# Designing a minibinder against 5-hydroxybenzimidazole synthase

The target is bacterial 5-hydroxybenzimidazole synthase.

Target sequence: MIEGPGHMALNEIAANMLLEKKLCHGAPFYVLGPIVTDIAPGYDHITSAIGGAIAASNGADFLCYVTPAEHLRLPDLDDMKEGIIAARIAAHAADIAKGIPGARDWDNQMSQARADVNFPRMIELAIDPEKALRYRESSRPECEDTCTMCGKMCPMKNMKKILNGEDLSII

Starting binder: SREILRELEELAEEHPPDYGRAAELLQELIEAAPDDEEILIEAARAAAQALASGRQPGSPDAEDFDRLFDVVIELINELQRRRS

All the structures and outcomes here are computed predictions, and none is a laboratory measurement.

1. What do R45N + Q80K + R83I do to the starting binder? Result: the variant scores level with the start, which remains the baseline. On helix 3, the shorter N45 gives up most of arginine's contact with target M80. On helix 4, K80 replaces a hydrogen bond to target D78 with a salt bridge but sits near the target's positive K81, while I83 only grazes target L77. The binder shifts position, and the gains and losses may cancel.

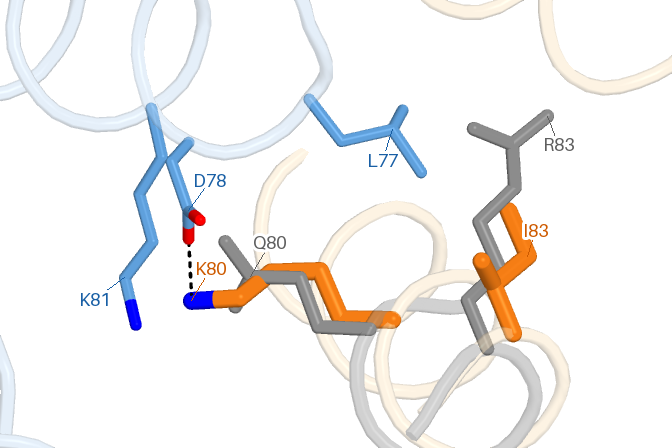
Q80K + R83I beside target L77, D78 and K81, with old side chains in gray, new ones in orange and target residues in blue. Only one of the repeated predictions is pictured each time, with dashes for its possible hydrogen bonds; the text follows the consensus of the predictions, so the two can differ.

2. How does N77K, on helix 4, fare? Result: it is predicted to bind worse and is dropped. The binder's N77 hydrogen-bonds to target K81 and rests against target E130. The variant cannot be placed reliably on the target, so its contacts are unknown, but repulsion between the new lysine and K81 is a plausible cause.

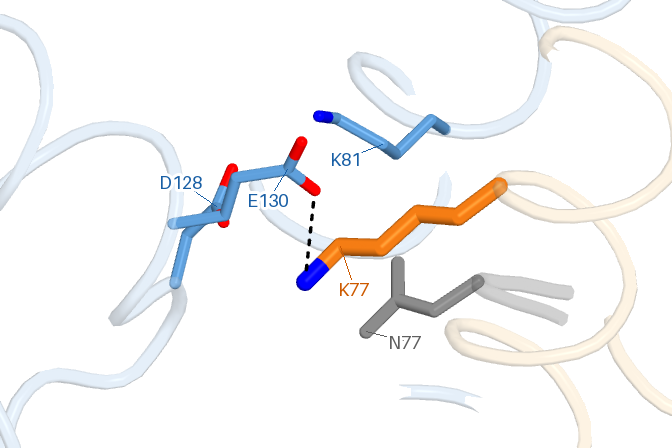
N77K with target K81, D128 and E130.

3. What about N77L at the same spot? Result: it scores below the baseline, so N77 stays. Again, no dependable bound structure emerges. Leucine is close to asparagine in size, but its side chain cannot form hydrogen bonds, which suggests that the polar link to target K81 matters.

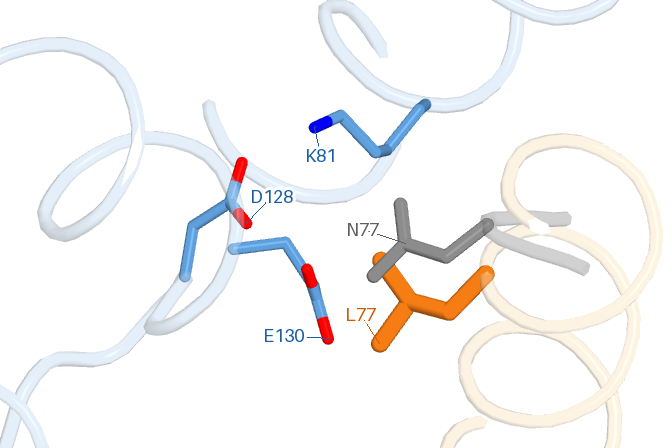
N77L with target K81, D128 and E130.

4. What happens when A52G takes a methyl group off helix 3? Result: predicted binding improves, and this becomes the baseline. Where alanine leaned on target Y65, glycine makes a backbone-to-backbone hydrogen bond with target C64, probably because the chains can draw closer. Elsewhere, binder H15 gains contact with target M1, and binder I73 with target I84.

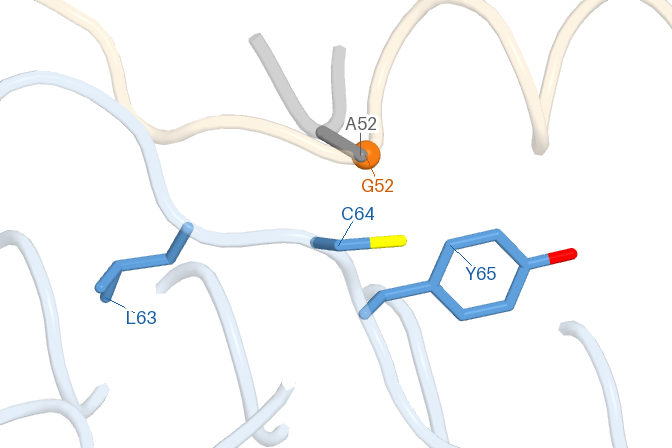
A52G beside target L63, C64 and Y65.

5. What comes of the three larger side chains in H15F + Q49Y + G54T? Result: there is no clear change, and the baseline stands. In the binder's loops, F15 keeps target M1 and adds F62, while T54 settles against target F62 and A91. On helix 3, Y49 merely brushes target Y65, as glutamine did. Binder F69 loses target I84, which may offset the new contacts.

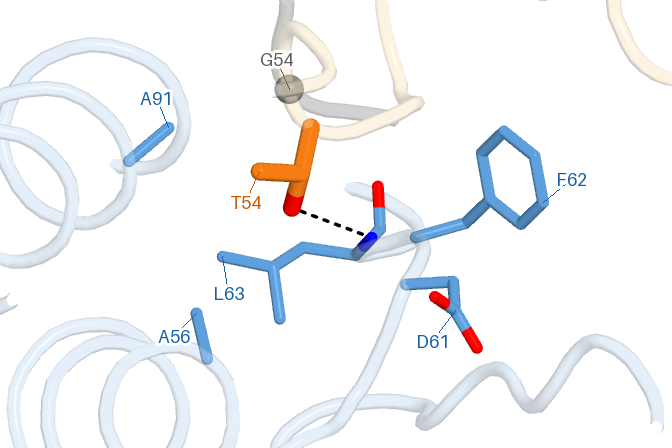
G54T among target D61, F62, L63 and A91.

6. Does the loop swap H15R make a difference alone? Result: it scores about even with the baseline and is not kept. Arginine preserves histidine's contact with target M1 and also reaches target Y30, but that extra reach appears to be worth little.

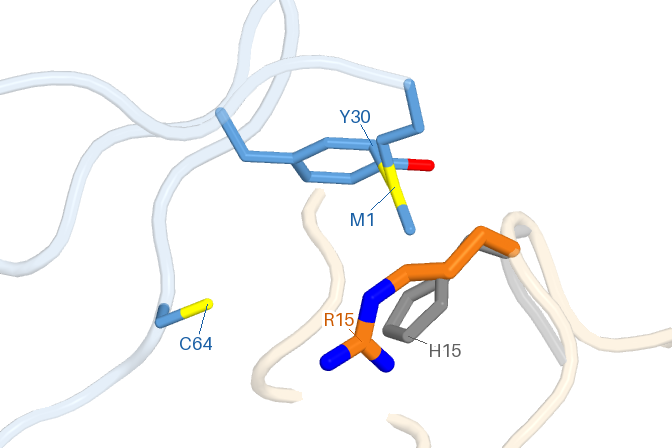
H15R near target M1, Y30 and C64, with the old binder laid onto the new pose.

7. How does the binder respond to A44V + Q56H + N77Y? Result: it scores above the baseline, and all three swaps carry forward. On helix 3, V44 nestles against target L77 and M80, where alanine hardly reached L77. Binder Y77 keeps hydrogen bonds to target K81 and D128, gives up one to E130, and lies against all three. Loop residue 56 goes from grazing target D61 to having no lasting partner, and binder G52 loses its bond to target C64. Fuller packing at binder positions 44 and 77 is a likely explanation, though this round cannot separate the swaps.

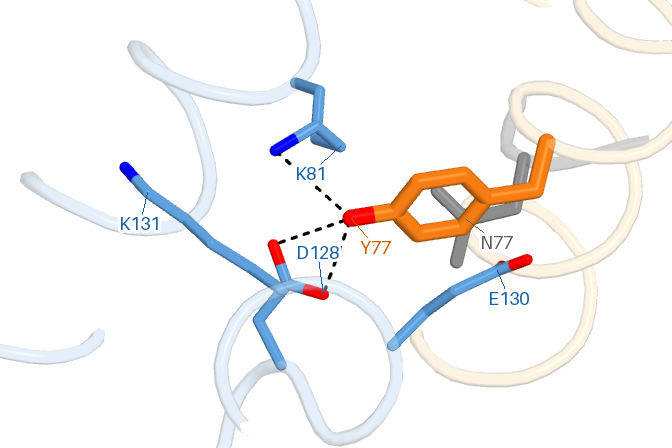
N77Y with target K81, D128, E130 and K131.

8. What does I76M do on helix 4? Result: the design is predicted to bind worse, so I76 stays. Isoleucine sits against target L77 and K81, whereas methionine touches M80 and K81. Binder V44 also loses its own contact with target M80. The longer, flexible chain may disturb a fit that suits branched isoleucine.

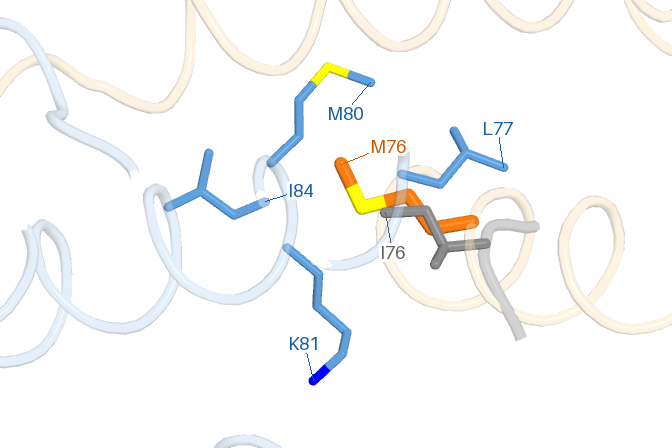
I76M among target L77, M80, K81 and I84.

9. Where does V44G + L79M + Q80Y land? Result: it scores far below the baseline and is discarded. In the baseline, V44 on helix 3 and L79 and Q80 on helix 4 all touch target L77, and V44 also meets target M80. The variant has no trustworthy placement. Reshaping so much of the pocket around L77 could be responsible, as could glycine's tendency to loosen a helix.

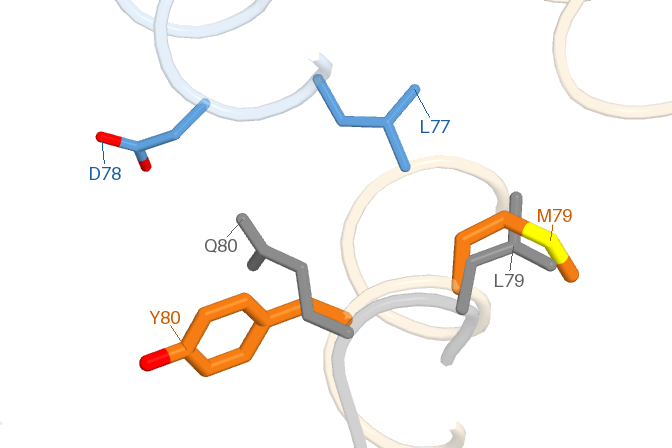
L79M + Q80Y beside target L77 and D78.

10. What is the net effect of H15R + L51A + Y77E + Q80K? Result: predicted binding is about unchanged, and the baseline holds. Binder E77 trades tyrosine's hydrogen bonds for a salt bridge with target K81, and binder K80 forms another with target D78, though each also lies near a like charge. The binder's R15 adds target Y30. On helix 3, however, A51 nearly lets go of target I84, and I41 and V44 lose target L77. The new charge pairs may compensate for the lost packing.

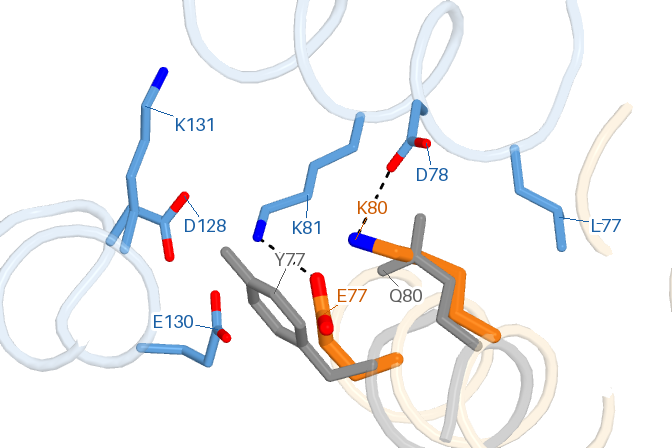
Y77E + Q80K with target L77, D78, K81, D128 and E130.

11. How about A48Q + D66A + F69Y + L79F? Result: this set is predicted to bind far worse, and none of it is kept. With no reliable pose, only the old contacts offer clues. On helix 3, A48 touches target Y65. On helix 4, D66 pairs with target R88, F69 lies across target I84, I85, R88 and I127, and L79 meets target L77. Alanine cannot form that salt bridge, and the three bulkier residues may crowd the interface, but no single swap can be blamed.

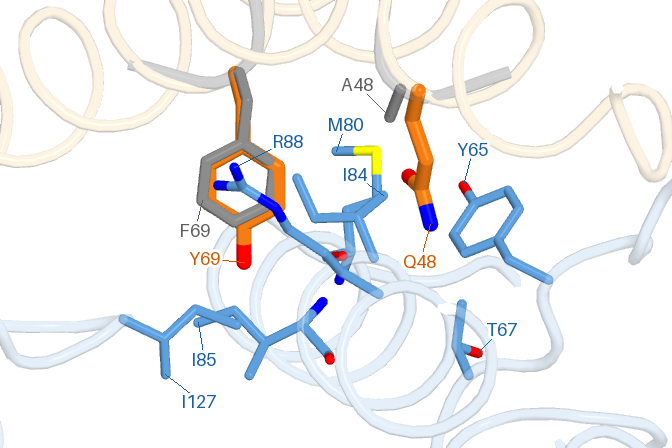
A48Q + F69Y near target Y65, M80, I84, I85, R88 and I127, with the variant laid onto the earlier design's pose.

12. What follows from A48L + P57H + Y77F? Result: the variant scores far below the baseline and is set aside. Binder L48 extends from target Y65 to M80 and I84, and H57 in the loop gains a hydrogen bond to target D95. Lacking tyrosine's hydroxyl, F77 loses the hydrogen bonds to target K81 and D128. The whole binder moves, and its H15, P16 and I41 come away from target M1, F62 and L77, respectively. Bulk at 48, the missing hydroxyl or both may be at fault.

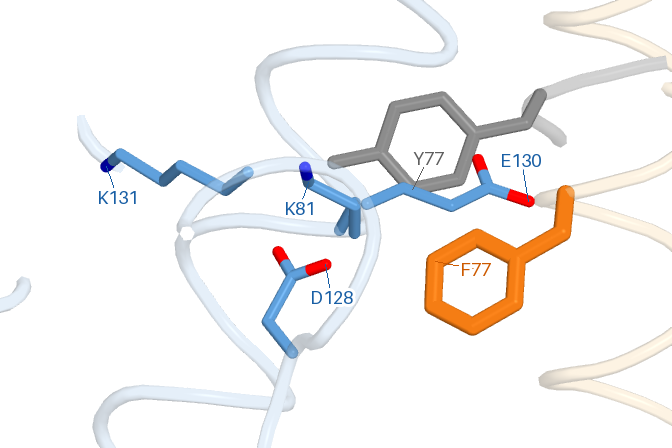
Y77F with target K81, D128, E130 and K131.

13. How does H15R + P57R + I73L + R83Q compare? Result: it is predicted to bind better and becomes the baseline. In the loops, R15 keeps target M1, while R57 reaches target A103 despite the nearby positive charge of target R88. On helix 4, L73 keeps target K81 and exchanges I84 and I85 for D128, and Q83 just skims target L77. H15R made no clear difference alone, which points toward the other swaps, but the contacts do not readily explain the gain.

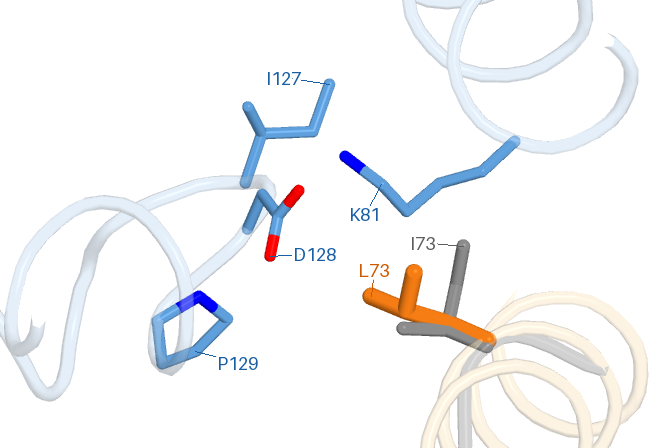
I73L near target K81, I127, D128 and P129, with the old binder laid onto the new pose.

14. What does Q80K do by itself? Result: it scores on a par with the baseline, so Q80 stays. Lysine keeps the contact with target L77 and adds a salt bridge to target D78, while binder I41 loses touch with L77. Surface salt bridges often bring little, since both charges already interact well with water, and that may apply here.

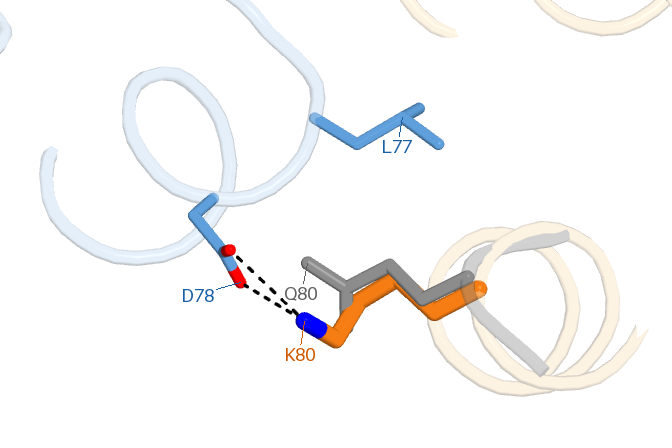
Q80K beside target L77 and D78.

15. What happens when Y77D puts a short acid on helix 4? Result: it scores below the baseline, and Y77 is retained. Aspartate forms a salt bridge with target K81 but gives up the ring's broad contact and the hydrogen bond to target D128. It also brings negative charge close to target D128 and E130. Together, these costs probably outweigh the bridge.

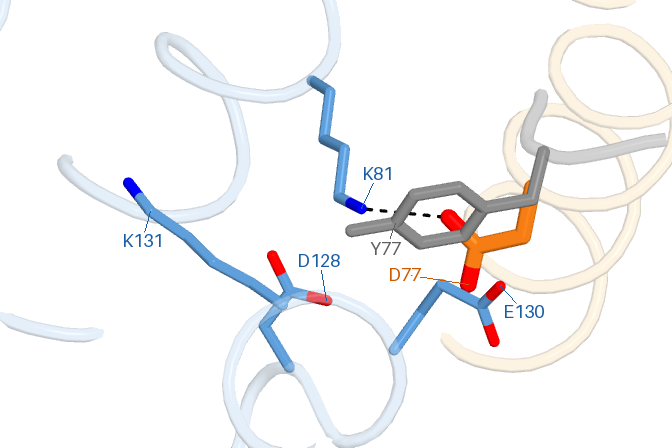
Y77D with target K81, D128, E130 and K131.

The best design is the one from round 13, carrying H15R + A44V + A52G + Q56H + P57R + I73L + N77Y + R83Q. It is predicted to bind far better than the start, and its interface is modelled with confidence.

Final binder: SREILRELEELAEERPPDYGRAAELLQELIEAAPDDEEILIEAVRAAAQALGSGRHRGSPDAEDFDRLFDVVLELIYELQRRQS

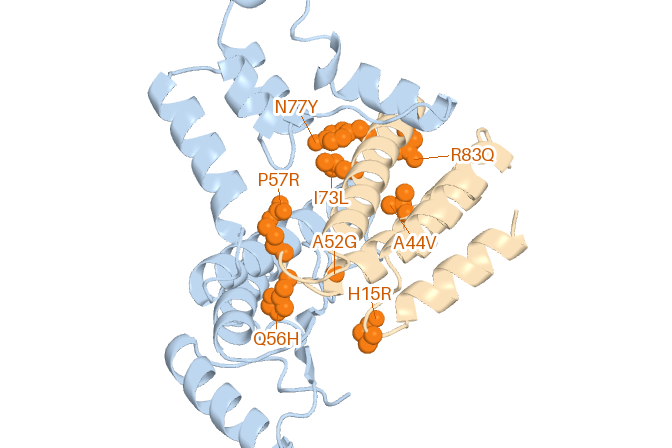
The whole final complex, with the target in pale blue, the binder in pale orange and side chains that differ from the start as orange spheres.

So what does this target want from a binder? The predictions favor a largely hydrophobic face on helices 3 and 4. Binder I41, V44, I76 and L79 gather around target L77, while binder L51 and F69 cover the patch around target I84, flanked by a salt bridge from binder D66 to target R88. Near target Y65, small residues are favored: glycine at 52, where the backbones meet, and probably alanine at 48, whose larger replacements appear only alongside other swaps.

At binder position 77, facing target K81, D128 and E130, the predictions lean toward an uncharged side chain that can hydrogen-bond, with tyrosine also supplying a broad surface. Lysine, leucine and aspartate each score below the residue they replace, although glutamate is tolerated in one combination. The predictions also argue against methionine at 76 and against stripping V44 while reshaping its neighbors. Extra contacts from binder position 15, or a salt bridge from position 80, bring no clear predicted benefit on their own.